# An Antibody Fv Against a Bacterial Cupin Domain-Containing Protein

The starting design is an antibody Fv that sets loops from both chains against a bacterial cupin domain-containing protein.

Target: MLTNPFTGQTIEFLSEDEGLLVMESSYRPGGAPAPAHLHPSQEERFTVLSGAVETVIDGEPRTLREGDELVISAGTPHVFGGHATEPGTVRWEVRPALRTREFFERLHAALEGNADPDAPGSQEAIAAFDFADYEDVFRAT

Starting design: VH: EVQLQQSGAELVKPGASVKLSCTASGFTFTSYYMHWVKQRPEQGLEWIGRIFPGSGFIKYDPKFQGKATITADTSSNSAYLQLSSLTSEDTAVYYCSRTSYIVPEWYWGQGTLVTVSA VL: DIQMTQSPSSLSASLGGKVTITCKASQDLLNLFAWYQHKPGKGPRLLIHYASRLHPGIPSRFSGSGSGRDYSFSISNLEPEDIATYYCLQELFYETFGGGTKLEIK

Here is the predicted structure of the unmutated complex.
Amino acid sequence: MLTNPFTGQTIEFLSEDEGLLVMESSYRPGGAPAPAHLHPSQEERFTVLSGAVETVIDGEPRTLREGDELVISAGTPHVFGGHATEPGTVRWEVRPALRTREFFERLHAALEGNADPDAPGSQEAIAAFDFADYEDVFRAT
Amino acid sequence: EVQLQQSGAELVKPGASVKLSCTASGFTFTSYYMHWVKQRPEQGLEWIGRIFPGSGFIKYDPKFQGKATITADTSSNSAYLQLSSLTSEDTAVYYCSRTSYIVPEWYWGQGTLVTVSA
Amino acid sequence: DIQMTQSPSSLSASLGGKVTITCKASQDLLNLFAWYQHKPGKGPRLLIHYASRLHPGIPSRFSGSGSGRDYSFSISNLEPEDIATYYCLQELFYETFGGGTKLEIK
């Protein structure tokens, strides 16, 4: 399980079969969402398992609550994150999976490095991560 | 150590164009946003736009569409701001700034004064 | 386009006092929102990130709060060094500064 040390967001990898990556993610209330981004060739499906999450797609804000589903098409800029006052948990599906798991693992190693930059291995983890290496799965907008 | 070194002051005539530079060091250039911000003495700070060099994606404030062109060169770790069809309203200090996509870190260059004078 | 309305445009306060500045956005910002201090001859200085998080090295007498469309910024125990212009900034899909607030201390 990956944990963002700055926001408290978690990612648990559940399965990766036939190009479908399935994850479960949790969000703390008031946690910062990732800034706007897109996935150039991947579709995402979110199912809210409990609580609430917030999203903005093409400038349109939406609160999603338990039982709601959201599909984000490939190439669509979006912001997705925690609700201001409620925790939230989602089932998160990515198709095709590509290198998405590797991307998150490397990103979280860099996040942990930034959280404790003097710890052994932190500078190596920070230097090893470059968004340009993952533009097939993630593009900051 | 993170550094953003901006090009020197410019004195230019109305109707001309100018290209400002911001050279980055001390971080992975392709993994951070590079912003341009305009500051006039009697006006506030105005965000012009940004580029993410890793993706090449560029976003502008609509009021600067057609006025500003932002580019980056990853071989020189430099971001550029070109201003076209200069008028007296373009006289300002222009800052470049770097933000982290994933952590709350902000750095500002020293600013570049552009003076548009007939 | 996201519009930011910052109030007031100027204010005057006494040393040791407290001031509050507000910003309203035209849409929900999901707390992607910051406060800046700007002094003549210097670059802007980040004070508060993500609506309420103090930037490292910023004194705790600075504070931010709010969510959604409505955000507030306060300075307590005002000091002479706090004379500056303050800006809010939204960061949802792009950046928009508020109009600024000039703070004078009498």

Numbering is sequential along each chain, and antibody residues are marked heavy or light. The heavy chain covers the target's C-terminal stretch from Asp130 to Thr141, with its CDR-H3 loop also reaching target Pro35 and the helical Leu107 and Leu111. The light chain rests on the target's Ala32–Pro33 loop and on strand residues Val56 and Val79.

All structures and effects described here come from computation, not measurement. Each step edits the baseline, the best design so far.

## Step 1. Heavy Thr30→Ile/Ser31→Ala/Phe57→Val and light Tyr50→Val

Relative to the baseline, these edits are predicted to strongly disfavor complex formation, and they are dropped. Heavy Thr30 and Ser31 lose the hydroxyls suited to hydrogen bonding with target Asp130. Valines replace the rings of heavy Phe57 and light Tyr50, which lie against target Thr141 and Ala32, respectively. No reliable pose emerges, and no single edit can be blamed.

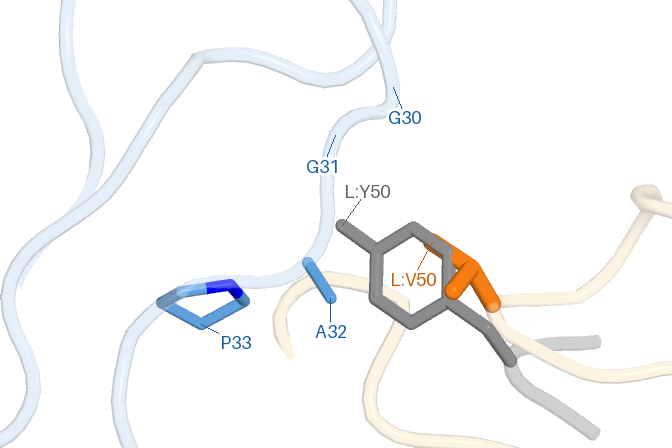
Light Tyr50→Val near target Ala32 and Pro33, with the old side chain gray, the new one orange and target residues blue. Only one of the repeated predictions is pictured each time, with dashes for its possible hydrogen bonds; the text follows the consensus of the predictions, so the two can differ.

## Step 2. Heavy Tyr101→Glu and light Leu30→Phe/Tyr50→Arg/Phe93→Leu

I read this set as a large predicted loss for binding, so the baseline stands. Heavy Tyr101, in CDR-H3, sits among target Pro35, Phe131, Phe138 and Ala140, a nonpolar setting that plausibly resists glutamate. Light Arg50 brings another charge where tyrosine met target Ala32, and the other two edits resize side chains touching target Val56. Without a dependable pose, these explanations remain tentative.

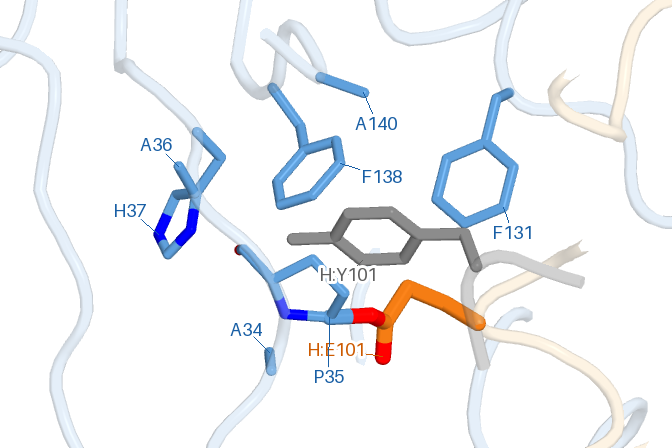
Heavy Tyr101→Glu among target Pro35, His37, Phe131, Phe138 and Ala140.

## Step 3. Light Arg53→Asn

The predicted effect on target engagement is an improvement, and the edit joins the baseline. In CDR-L2, arginine hydrogen bonds to the backbone of target Phe6, whereas asparagine bonds to that of target Gly30. Light Leu30 also picks up target Pro61. A short, neutral amide may suit these uncharged loops better than a long cation.

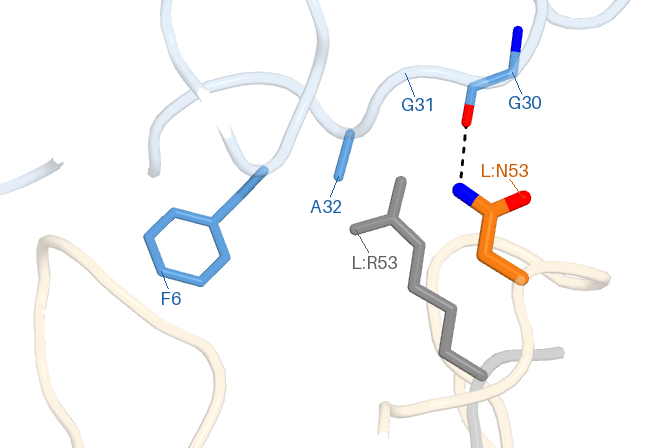
Light Arg53→Asn beside target Phe6 and Gly30.

## Step 4. Heavy Gly54→Tyr

Compared with the baseline, this edit seems to disfavor the modelled complex sharply and is set aside. The CDR-H2 glycine only grazes target Ala132 and Glu135. Tyrosine presses against both, but heavy Thr28 leaves target Asp130 and heavy Ser55 leaves target Arg139. The ring apparently finds room at its neighbors' expense.

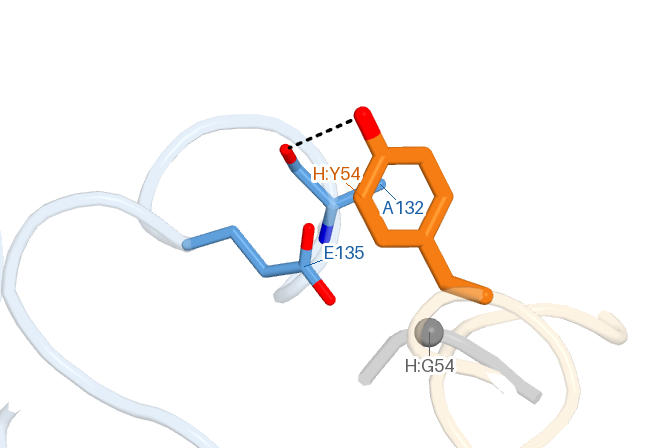
Heavy Gly54→Tyr next to target Ala132 and Glu135.

## Step 5. Heavy Tyr101→Leu

As I see it, this is a loss for predicted binding, and it is not adopted. Leucine keeps nonpolar contact with target Pro35, Phe131 and Ala140. It gives up target Ala34 and Phe138, along with hydrogen bonds to target His37 and the Pro35 backbone, which probably accounts for the cost in this background.

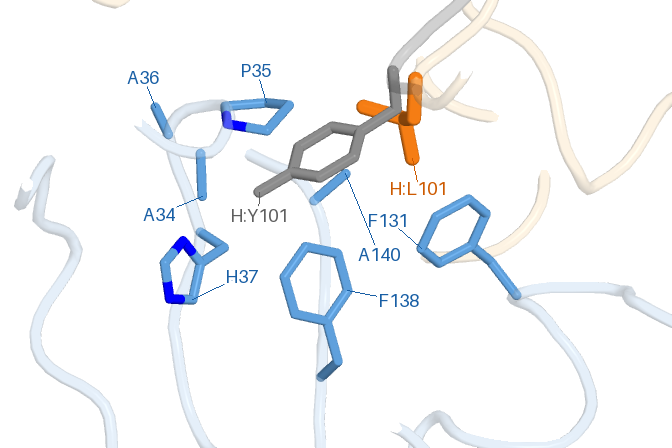
Heavy Tyr101→Leu near target Pro35, His37, Phe131 and Phe138.

## Step 6. Heavy Phe29→Ile/Thr30→Arg/Tyr101→Leu and light Phe93→Met

Computed target engagement improves, and all four edits are carried forward. In CDR-H1, heavy Arg30 turns a hydrogen bond with target Asp130 into a salt bridge, while position 29 has no lasting target contact before or after. Heavy Ser31 and Tyr32 gain hydrogen bonds to the backbones of target Ala132 and Ala127, respectively. Light Met93, in CDR-L3, keeps target Val56 and trades Gly59 for Pro77.

Heavy Leu101 makes the same contacts as in step 5, so its companions presumably offset its cost, though their contributions cannot be separated.

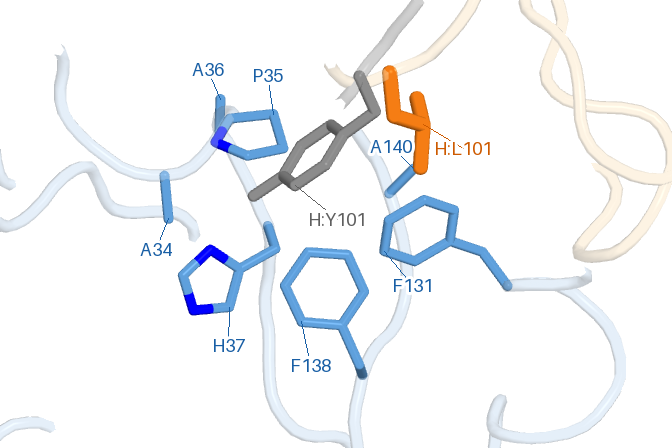
Heavy Tyr101→Leu facing target Pro35, Phe131 and Ala140.

## Step 7. Heavy Gly54→Tyr

Against the updated baseline, this edit is expected to greatly disfavor complex formation, and it is dropped. Tyrosine again firms up glycine's faint contact with target Ala132 and Glu135 without reaching further. Heavy Ser55 loses target Glu135 and Arg139, and heavy Arg98 loses a salt bridge to target Glu124. The ring still seems poorly accommodated.

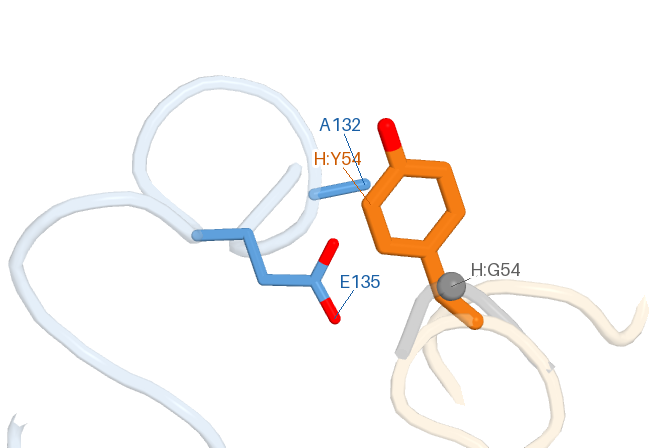
Heavy Gly54→Tyr alongside target Ala132 and Glu135.

## Step 8. Heavy Arg30→His/Tyr32→Val/Tyr33→Met/Val103→Ile

To my eye, these edits are a major loss for modelled binding, and none is kept. Heavy His30 lacks the salt bridge to target Asp130, Val32 lets go of target Ala127, and Met33 holds target Ala140 but not Thr141. Heavy position 103 moves from target Gln123, Ile126 and Ala127 to Phe6. Although heavy Ile102 gains target Leu107 and Leu111, the weakened CDR-H1 grip may matter more.

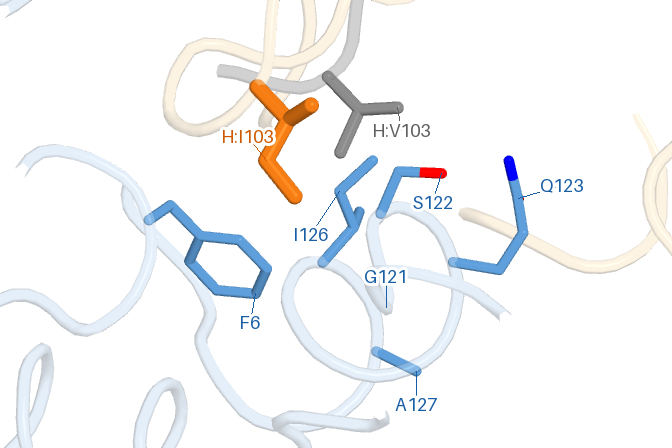
Heavy Val103→Ile with target Phe6, Gln123, Ile126 and Ala127.

## Step 9. Heavy Phe52→Ile/Gly54→Tyr/Thr99→Ser and light Tyr94→Thr

Target engagement is predicted to improve, and this design becomes the baseline. The pose shifts. Where glycine hardly reached the target, heavy Tyr54 now lies against target Phe131, Ala132, Glu135, Arg139 and Ala140 and hydrogen bonds to the backbones of Phe138 and Ala140. Heavy Phe57 gains target Leu38, while heavy Arg30 loses its salt bridge.

Heavy Ile52 keeps target Ala140 but vacates Ala132, perhaps making the room that tyrosine lacked in steps 4 and 7. That is only an inference, since heavy position 99 and light position 94 also change, though neither has steady target contact before or after.

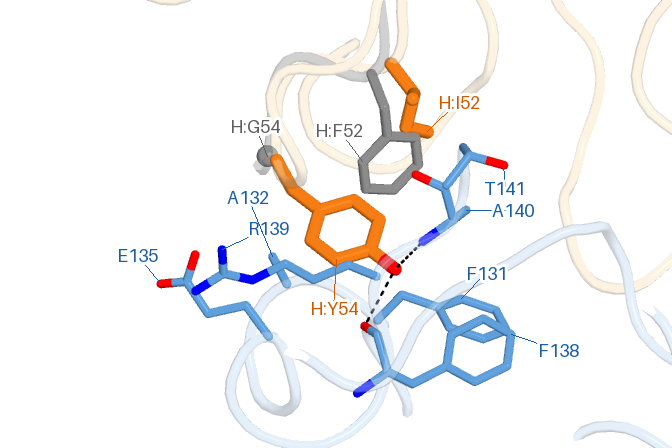
Heavy Gly54→Tyr/Phe52→Ile against target Phe131, Ala132, Glu135 and Phe138 through Thr141.

## Step 10. Heavy Tyr54→Ile/Leu101→Asn/Val103→Ser and light Leu92→Ile

Relative to the baseline, this combination appears to strongly disfavor the computed complex and is discarded. Of tyrosine's partners, heavy Ile54 retains only target Ala132. Heavy Asn101 puts a polar amide against target Pro35 and Phe131 and loses Ala140, and light Ile92 loses target Val79. Heavy Ser103 leaves target Asn114 for Pro117 and a hydrogen bond to Asp118, apparently too little compensation for the lost packing.

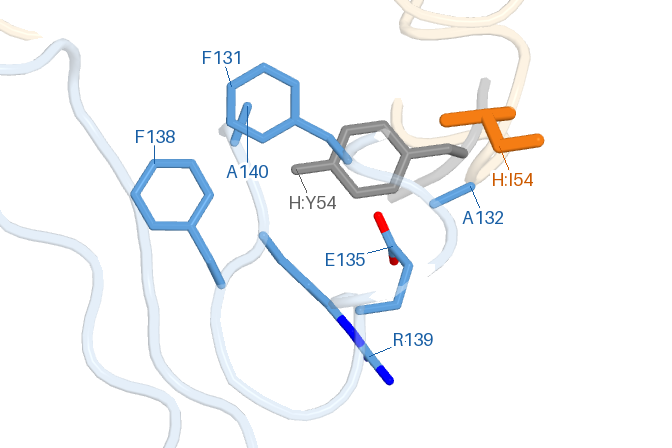
Heavy Tyr54→Ile near target Phe131, Ala132, Phe138 and Ala140.

## Step 11. Heavy Arg50→Gly

I take this edit as a loss for expected binding, so arginine stays. This CDR-H2 arginine merely brushes target Thr141, glycine makes no lasting contact, and heavy Lys59 gains a hydrogen bond to the Thr141 backbone. The contacts do not explain the decline. Arginine may support the surrounding loops in a way glycine cannot.

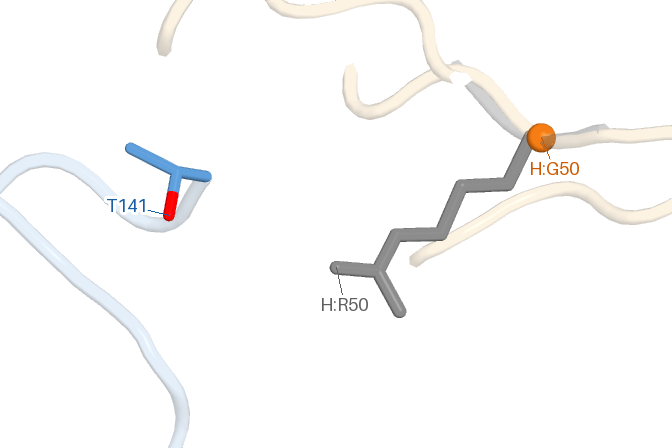
Heavy Arg50→Gly beside target Thr141.

## Step 12. Heavy Tyr54→Gly

Modelled target engagement is greatly reduced, and tyrosine is retained. Glycine just skims target Ala132 and Glu135, with none of the ring's packing or hydrogen bonds. Heavy Ser55, Phe57 and Lys59 also lose contacts, and salt bridges from heavy Arg30 to target Asp130 and Asp133 do not make up the difference. This reversal isolates Tyr54 as important in the current background, although it was harmful in earlier ones.

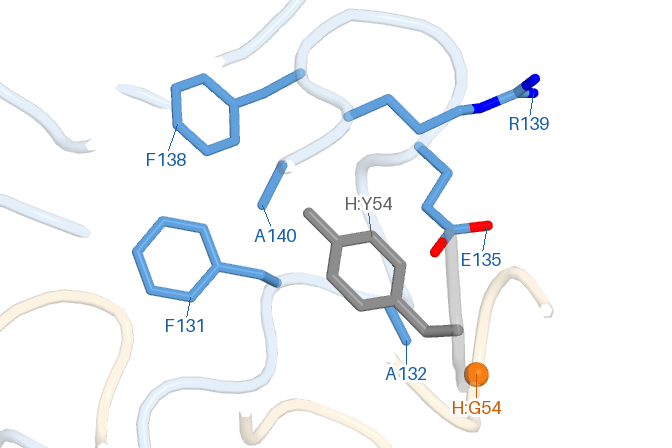
Heavy Tyr54→Gly near target Ala132, Glu135, Phe138 and Ala140.

## Step 13. Heavy Phe57→Leu

This edit is predicted to disfavor complex formation, leaving the baseline unchanged. Phenylalanine in CDR-H2 spans target Leu38 and Thr141, but leucine reaches only Thr141. Heavy Tyr54 also loses target Arg139 and its hydrogen bond to the Phe138 backbone, suggesting that the two rings seat the loop together.

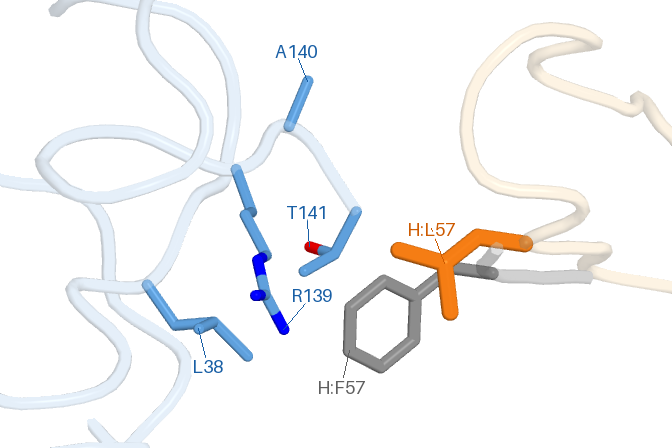
Heavy Phe57→Leu near target Leu38 and Thr141.

## Step 14. Heavy Tyr54→Thr

In my reading, this is a loss for computed binding, and it is not kept. Threonine touches target Ala132 and hydrogen bonds to Glu135, which may explain why it costs less than glycine, but it misses tyrosine's other partners. The pose shifts, heavy Ser55 releases target Arg139 and Ala140, and heavy Leu101 leaves target Pro35. Heavy Arg30 again forms salt bridges without rescuing the result.

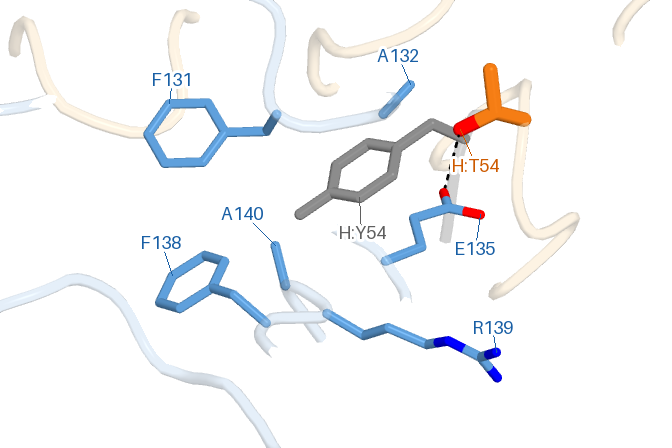
Heavy Tyr54→Thr with target Ala132, Glu135, Arg139 and Ala140.

## Step 15. Heavy Phe57→Tyr

Predicted target engagement is reduced, so phenylalanine remains. Like leucine, tyrosine keeps target Thr141 but loses Leu38, perhaps because its hydroxyl fits poorly beside that nonpolar side chain. Heavy Tyr33 also loses target Thr141, and heavy Val103 loses target Asn114.

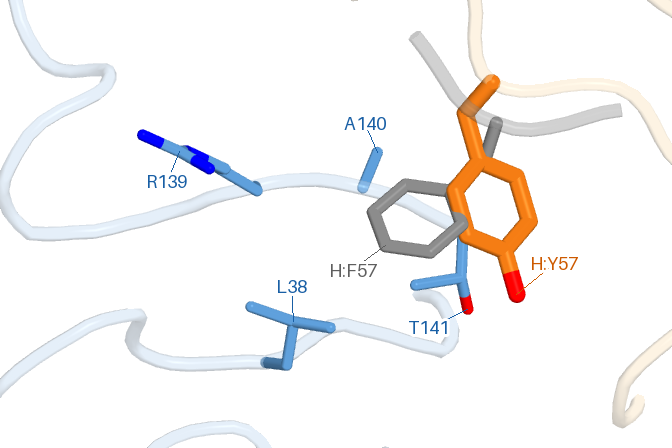
Heavy Phe57→Tyr beside target Leu38 and Thr141.

## What the target asks of a binder

The best design comes from step 9 and includes the edits of steps 3 and 6. It is predicted to bind far better than the start, with a confidently modelled interface.

Final design: VH: EVQLQQSGAELVKPGASVKLSCTASGFTIRSYYMHWVKQRPEQGLEWIGRIIPYSGFIKYDPKFQGKATITADTSSNSAYLQLSSLTSEDTAVYYCSRSSLIVPEWYWGQGTLVTVSA VL: DIQMTQSPSSLSASLGGKVTITCKASQDLLNLFAWYQHKPGKGPRLLIHYASNLHPGIPSRFSGSGSGRDYSFSISNLEPEDIATYYCLQELMTETFGGGTKLEIK

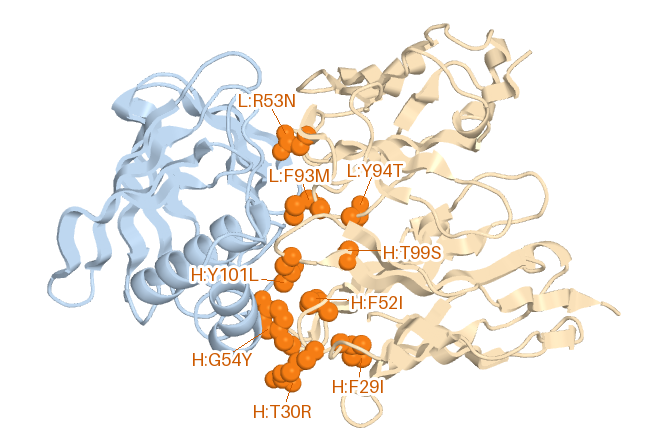
The whole final complex, with the target pale blue, the binder pale orange and side chains that differ from the start as orange spheres.

The predictions favor a close fit of CDR-H2 to the target's Phe131–Thr141 stretch. Heavy position 54 does best with tyrosine, which combines broad packing with hydrogen bonds to the target backbone, but this holds only alongside the other step 9 edits, including the smaller heavy Ile52. Heavy position 57 prefers phenylalanine, reaching target Leu38, and heavy position 50 prefers arginine to glycine.

Nonpolar side chains carry much of the rest. Heavy Leu101 and Ile102 cover target Pro35, Leu107, Leu111 and Phe131, although tyrosine beat leucine at position 101 when compared directly. Light Leu92 and Met93 cover target Val56 and Val79. Small polar residues serve the edges: heavy Ser31 bonds to target Asp130, and light Asn53 bonds to the target backbone, at Phe6 in the final model.

The predictions argue against shrinking heavy Tyr54 once it is seated, replacing heavy Phe57 with leucine or tyrosine, and trading CDR-H2 packing for salt bridges at heavy Arg30. Glutamate or asparagine at heavy position 101 also looks unfavorable, though each appeared only with other edits.